# Designing a minibinder against 2-amino-4-hydroxy-6-hydroxymethyldihydropteridine pyrophosphokinase

Target sequence: MEEQVKHRVFIALGSNLGDKHKNILDAVNYLIEEGVDIRKISSIIETAPYGLTEQPSFLNCVIEGYTELSPRKLLLLLLDIEKRLGRVRTIKWGPRTIDLDIIFYDDLVIDEPDLKVPHPDMKNRIFVLKPLVEIEPDFVHPIFKKSVKQLLEDLEGKSK

Starting binder: DEEEEEQELVNLILIVVEQMKAYLSGIIFNEDLSARLEKIKDTKPSPEDIKEIKEFYEEYKEEAKDIKSETAKAFLKLFELLIKRYRRFKKKQ

The two are predicted to dock like this:
């Protein structure tokens, strides 16, 4: 077998429109078919929408896997999967059935206008941190130099 | 390490089974098989445990043929992909 360079990635998945379980499962299936070697998947959790807003609840999970794709190519794959699952051709802005976000790509820090890794808001997102801690609590954030478990503890400590 | 990777694959399969069980309640589902699959999470997989996982897969696949739910079909597809991956992993051992 030829040895291939693979990169460790964490991807967050979320859906709040349509058949939310199906949307998440279809996204996971597309990732596998497109060559992401999925090693761990968190439980799918349900989170309430913000405060008094009238929106459906979210389903969220995180996967850990390996890919040969560059960060840019992985972003393009995620955008393509979102398009396949959430495309609405009849309006200028359509409802989105699935959100796919790169959380980590190895220990890289990328800060480009349309590609930011690690995800810049992840430390504030309990629906990202909880699934992350479930599958890989000791993973260290390359900027904050804290494990994802520590990041979750910090967020929960601030929720007063 | 190969033991950790095997456990990761089995755990991934079991998570999918739990999601299928929770979502697809009301579809014919072998309660004894679910309990046996949960025991696998606490021990290393044995040939008997893999047989139970395969039997669960075949049972679900047959029941899903008559179900028009797209979510059930998506679960079946994911389960098939994971089972194939586990079989390939064992062949490399």

All structures and binding changes here came from a computer model's assessment of each variant, and none was measured.

## Design 1

The replacements p.Ile15Ala, p.Pro47Glu and p.Arg85Gln together outperformed the starting binder in silico. In binder helix 4, Arg85 had formed a salt bridge with target Asp37 but sat near the like-charged target Arg39. Gln85 gave up both while keeping a hydrogen bond to the target's Ile38 backbone, so relief of repulsion may have helped. Ala15, in helix 1, lost the packing against target Ile41, and position 47 made no lasting contact either way. This became the working design.

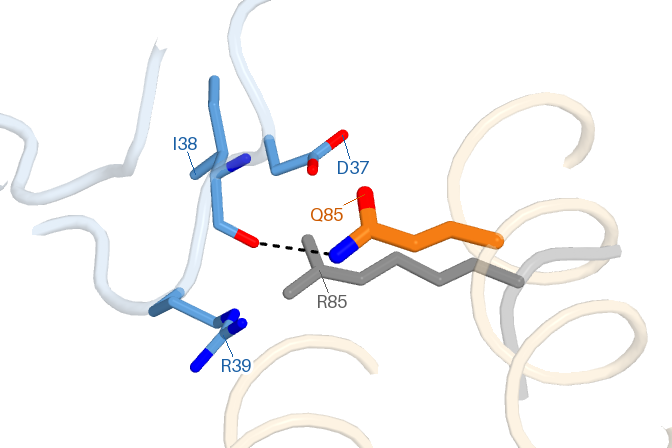
Binder p.Arg85Gln beside target Asp37, Ile38 and Arg39, with the old side chain gray, the new one orange and target residues blue. These views use one predicted model apiece and draw its polar contacts as dashes; the text counts only contacts that most of the models share.

## Design 2

Combining p.Glu8Gln, p.Gln19Leu and p.Leu82Lys gave a far poorer predicted binder than the working design. The model could not place it reliably. Binder Glu8 had paired with target Arg39, a salt bridge that neutral glutamine cannot make. Binder Gln19 had grazed target Ser43 and Ile44, and binder Leu82 had grazed target Ile32, where lysine might have put a charge against a hydrophobic surface.

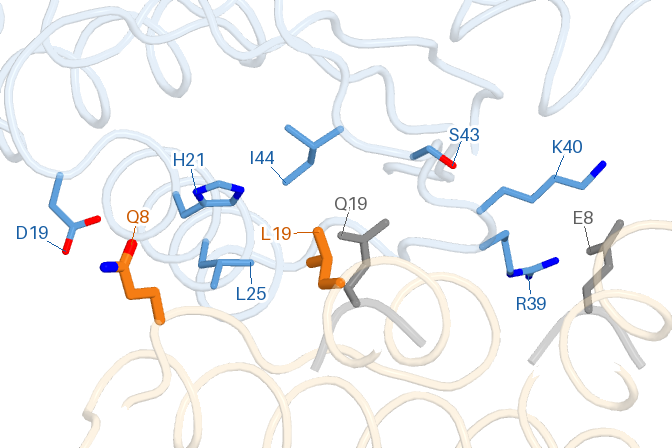
Binder p.Gln19Leu and p.Glu8Gln, with target residues including Arg39, Ser43 and Ile44.

## Design 3

The pair p.Leu12Ala and p.Leu24Phe was predicted to be beneficial. Leu12, in binder helix 1, had rested on the target strand from Ile38 to Ile41, which alanine only brushed. Meanwhile, binder Leu9, Leu81 and Leu82 gained packing on target Arg39, Glu33 and Ile32, respectively. The smaller residue perhaps let the helices settle closer, although Phe24, in a binder loop with no stable target contact, could have contributed indirectly. Both were kept.

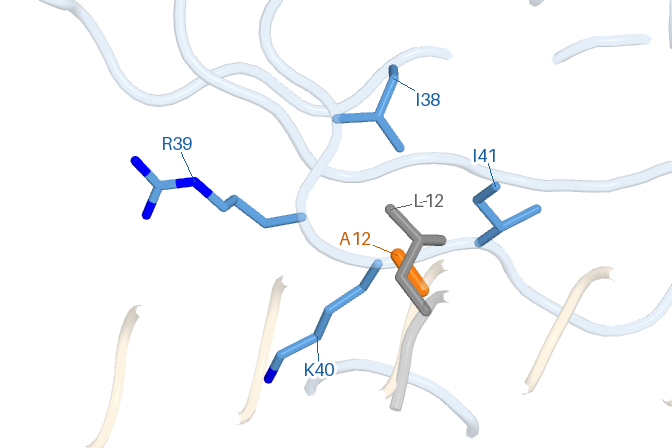
Binder p.Leu12Ala beside target Ile38, Arg39, Lys40 and Ile41.

## Design 4

With p.Glu5Asp, p.Glu8Trp and p.Glu70Arg, the binder underperformed badly in silico. No dependable pose emerged. Binder Glu5 and Glu8 had both formed salt bridges with target Arg39; aspartate shortened one side chain and tryptophan removed the other's charge. Binder Glu70 had lain against target Lys22, which arginine might repel.

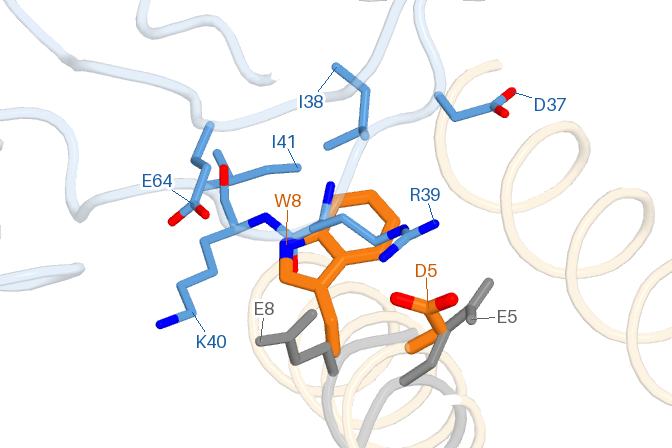
Binder p.Glu8Trp and p.Glu5Asp, laid onto the earlier pose, near target Arg39 and Lys40.

## Design 5

On its own, p.Lys77Leu was predicted to be strongly deleterious. Lys77, in binder helix 4, had packed against target Asn29 and formed a salt bridge with target Glu33. With leucine, the binding mode became uncertain, suggesting that this polar patch needed lysine's charge or reach.

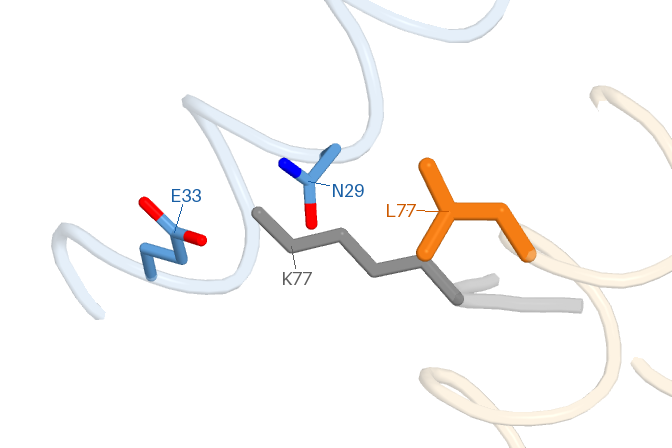
Binder p.Lys77Leu beside target Asn29 and Glu33.

## Design 6

A much poorer predicted binder resulted from p.Leu9Phe, p.Tyr23Phe and p.Leu82Thr. Binder Leu9 had leaned on target Arg39, Tyr23 on target His21, and Leu82 on target Ile32 and Ile38. The variant had no trustworthy pose, so added bulk at 9, the missing hydroxyl at 23 and reduced hydrophobic cover at 82 all remained possible causes.

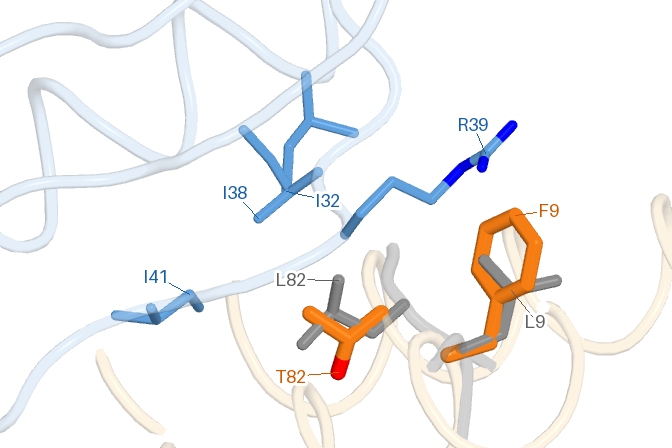
Binder p.Leu9Phe and p.Leu82Thr with target Ile32, Ile38, Arg39 and Ile41.

## Design 7

The set p.Glu5Arg, p.Ala15Gln and p.Phe75Tyr underperformed the working design by a wide margin in silico. The binder moved on the target. Its Arg5 only grazed target Lys6, replacing the glutamate's salt bridge to target Arg39, and binder Leu9 and Tyr23 lost their packing. Binder Gln15 and Tyr75 found hydrogen bonds to the backbone of target Ile41 and Ile44, respectively, but these apparently did not compensate. Charge reversal near Arg39 was a plausible cause of the shift.

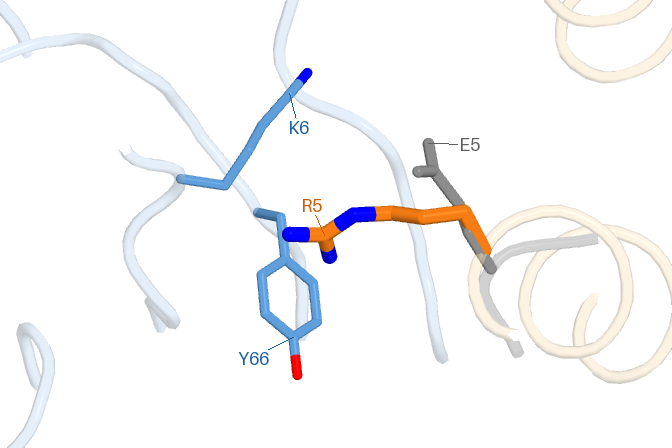
Binder p.Glu5Arg with target Lys6 and Tyr66, the old binder laid onto the new pose.

## Design 8

Together, p.Glu8Lys and p.Tyr23Phe were predicted to be highly deleterious. The model found no convincing arrangement. Binder Glu8 had lain against target Arg39 and Lys40, bridging to the former, so lysine there probably met repulsion. The loss of the binder's Tyr23 hydroxyl near target His21 could not be judged separately.

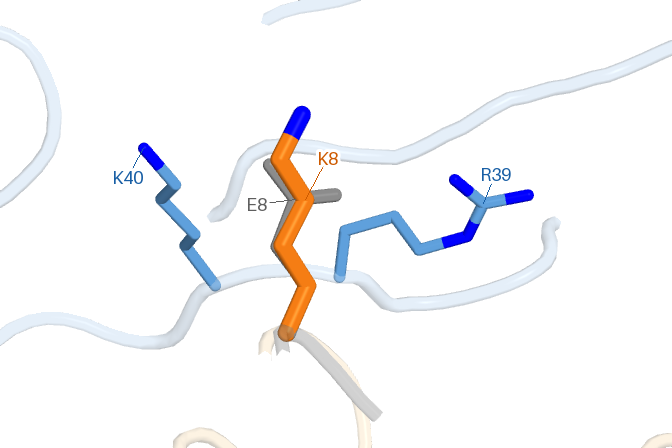
Binder p.Glu8Lys, laid onto the earlier pose, beside target Arg39 and Lys40.

## Design 9

Introducing p.Val16Lys, p.Leu82Val and p.Gln85Val made a far poorer predicted binder. Its placement was unresolved. Valine at binder position 82 would reach less far toward target Ile32 and Ile38, and at 85 it could not reproduce glutamine's side-chain hydrogen bond to the Ile38 backbone. Binder Lys16 also added charge where valine had skimmed target Ile41.

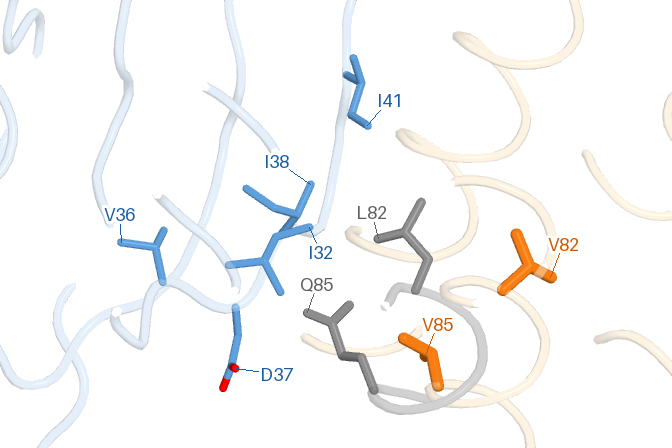
Binder p.Gln85Val and p.Leu82Val, laid onto the earlier pose, near target Ile32, Asp37 and Ile38.

## Design 10

The replacements p.Leu9Pro and p.Tyr23Gln underperformed severely in silico. Both binder positions kept their partners: Pro9 packed on target Arg39, and Gln23 packed on target His21 and added a hydrogen bond to it. However, binder Glu5 lost its packing and salt bridge with Arg39. Proline lacks the backbone NH that a helix relies on, and may have distorted that end of helix 1.

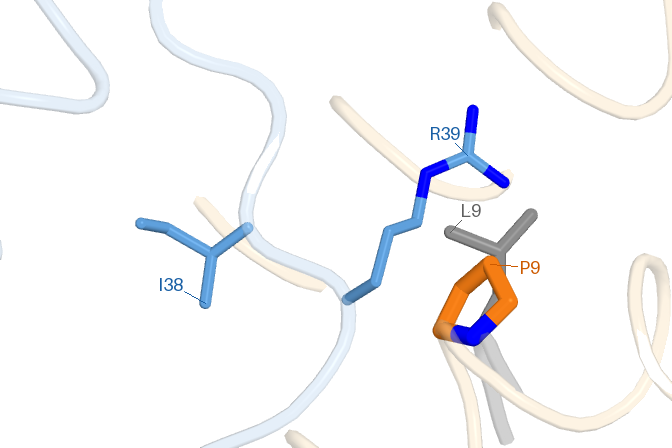
Binder p.Leu9Pro beside target Ile38 and Arg39.

## Design 11

The single replacement p.Leu81Tyr was predicted to be very deleterious. Binder Leu81 had nestled against Asn29, Ile32 and Glu33 on the target helix. Tyrosine left the model without a reliable complex, perhaps because its larger, rigid ring did not fit there.

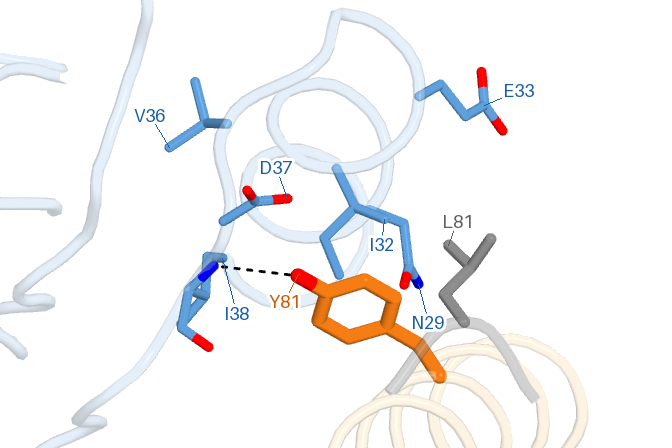
Binder p.Leu81Tyr with target residues including Asn29, Ile32 and Glu33.

## Design 12

With p.Gln19Asn alone, the variant was a better predicted binder. Gln19, in binder helix 1, had hydrogen-bonded to the backbone of target Ser42 and packed on target Ile44. Asparagine kept both and added a bond to the Ile44 backbone, so the shorter amide seemed better matched to this loop. Binder Ala12 and Leu78 also gained packing on target Arg39 and Val28, while binder Glu8 lost its packing on target Lys40. Asn19 joined the working design.

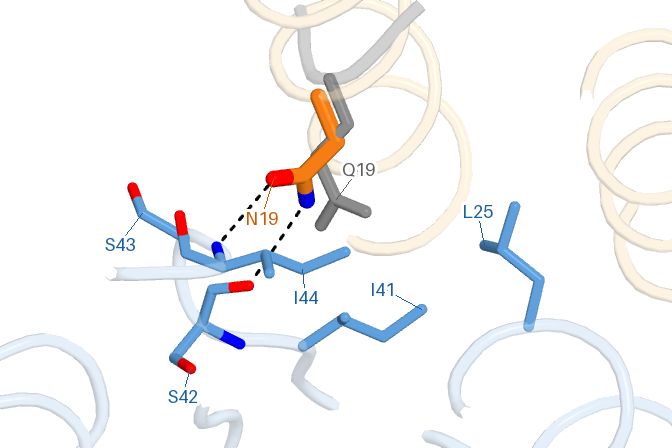
Binder p.Gln19Asn near target Ser42, Ser43 and Ile44.

## Design 13

The trio p.Asn19Leu, p.Ala74Tyr and p.Leu78Ile fell far short of the working design in silico. No credible pose was found. Leucine at binder position 19 could not supply the amide's hydrogen bonds to the target loop. Binder Ala74 and Leu78 had packed on target Leu25 and Val28, each with a backbone hydrogen bond to target Asn29, a close approach that extra bulk or branching might have disturbed.

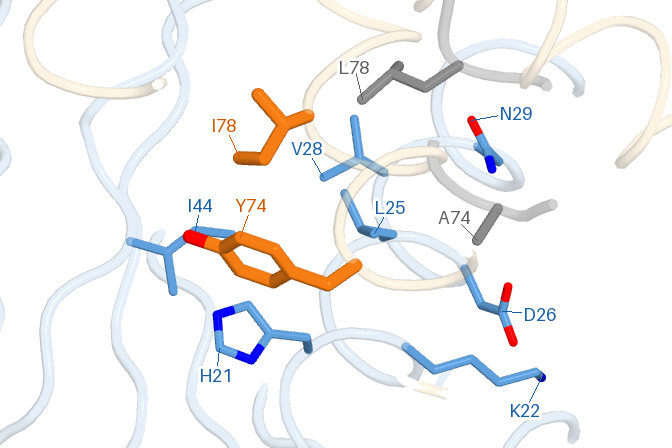
Binder p.Ala74Tyr and p.Leu78Ile, laid onto the earlier pose, near target Leu25, Val28 and Asn29.

## Design 14

Pairing p.Phe75Tyr with p.Ile83Leu outperformed the working design in silico. In binder helix 4, Tyr75 retained phenylalanine's packing on target Leu25 and added both packing and a hydrogen bond with target His21. Position 83 had no persistent target contact before or after. Tyrosine was therefore the likelier contributor, though it was not tested alone, and its companions or the shifted pose may have masked its value in design 7. Both replacements were carried forward.

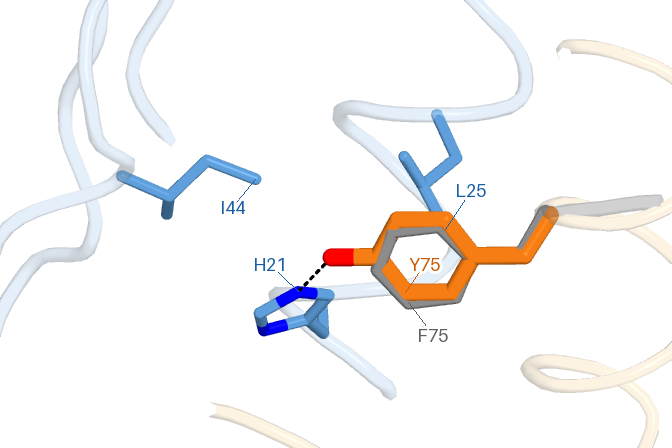
Binder p.Phe75Tyr with target His21, Leu25 and Ile44.

## Design 15

Applied together, p.Ala15Ile, p.Tyr75Met and p.Gln85Arg were predicted to be strongly deleterious. The docking became uncertain. Binder Met75 lacked the ring and hydroxyl that had engaged target His21. The other two restored starting residues, returning bulk where binder Ala15 now packed on target Ile41, and positive charge near target Arg39.

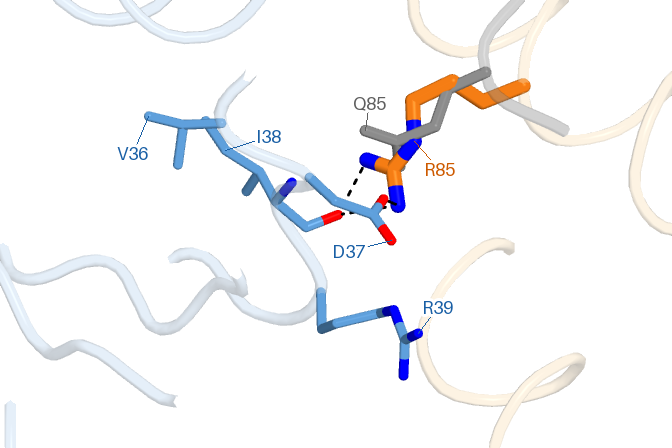
Binder p.Gln85Arg beside target Val36, Asp37, Ile38 and Arg39.

## Design 16

The replacement p.Phe79Leu was predicted to be roughly neutral. Neither side chain at this position in binder helix 4 made sustained contact with the target, consistent with the lack of effect. The working design kept Phe79.

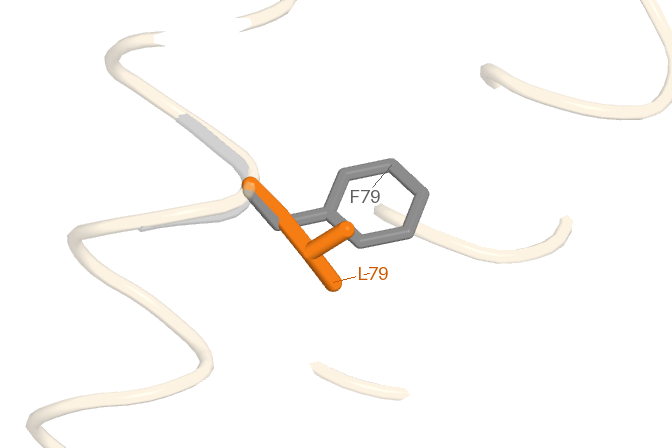
Binder p.Phe79Leu, with no target residue close enough to be drawn.

## Design 17

A variant with p.Tyr75Glu and p.Lys92Arg was a much poorer predicted binder. Binder Glu75 left target His21 and Leu25 and only skirted target Ser42 to Ile44. As the pose changed, binder Asn19 lost both hydrogen bonds, and binder Glu5 lost its packing on target Arg39 and paired with target Lys6. Position 92 stayed clear of the target, making the exchange of an aromatic ring for a carboxylate the likelier cause.

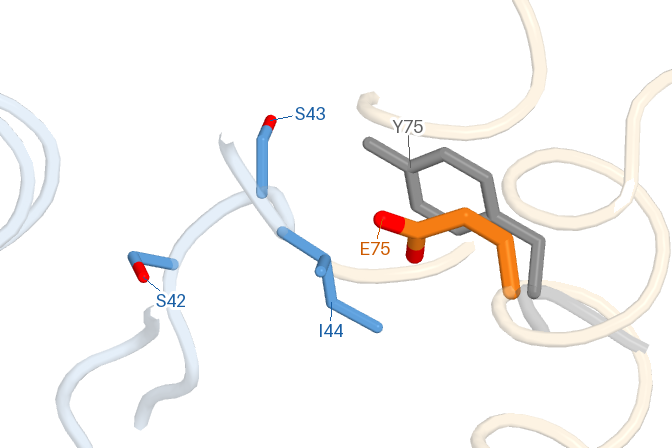
Binder p.Tyr75Glu with target Ser42, Ser43 and Ile44, the old binder laid onto the new pose.

## The final design and what the target wants

Design 14 was the best overall, far outperforming the starting binder in silico with a confidently modelled interface. It carried p.Leu12Ala, p.Ile15Ala, p.Gln19Asn, p.Leu24Phe, p.Pro47Glu, p.Phe75Tyr, p.Ile83Leu and p.Arg85Gln.

Final sequence: DEEEEEQELVNAILAVVENMKAYFSGIIFNEDLSARLEKIKDTKPSEEDIKEIKEFYEEYKEEAKDIKSETAKAYLKLFELLLKQYRRFKKKQ

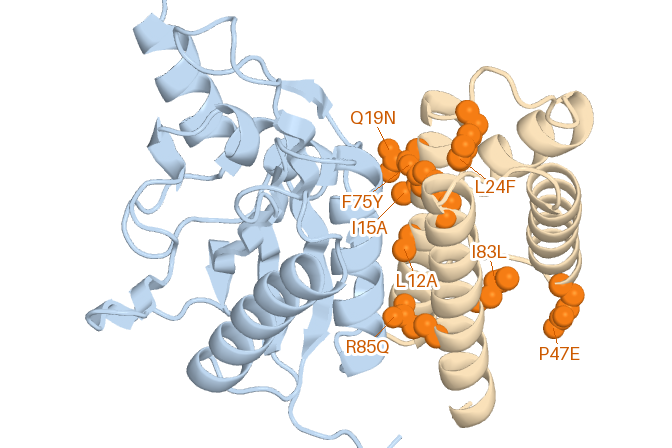
The final complex, with the target pale blue, the binder pale orange and side chains that differ from the start as orange spheres.

Along binder helix 1, the predictions favored glutamates at 5 and 8 facing target Arg39, with Leu9 packed alongside. They also favored small residues at 12 and 15 over the target strand, a short amide at 19 for the backbone of target Ser42 and Ile44, and keeping Tyr23 against target His21.

Along binder helix 4, they favored Ala74 and Tyr75 at target Leu25, with the tyrosine also bonding to target His21, and Lys77 opposite target Glu33. Leucines at 78, 81 and 82 suited the surface around target Asn29, Ile32 and Ile38, and neutral Gln85 suited the Ile38 backbone.

The clearest things to avoid, each tested alone, were leucine at binder position 77 and tyrosine at 81. Combined replacements gave less direct warnings against positive charge near target Arg39, proline in helix 1, leucine at 19, shorter or charged residues at 82, and losing the aromatic ring at 75.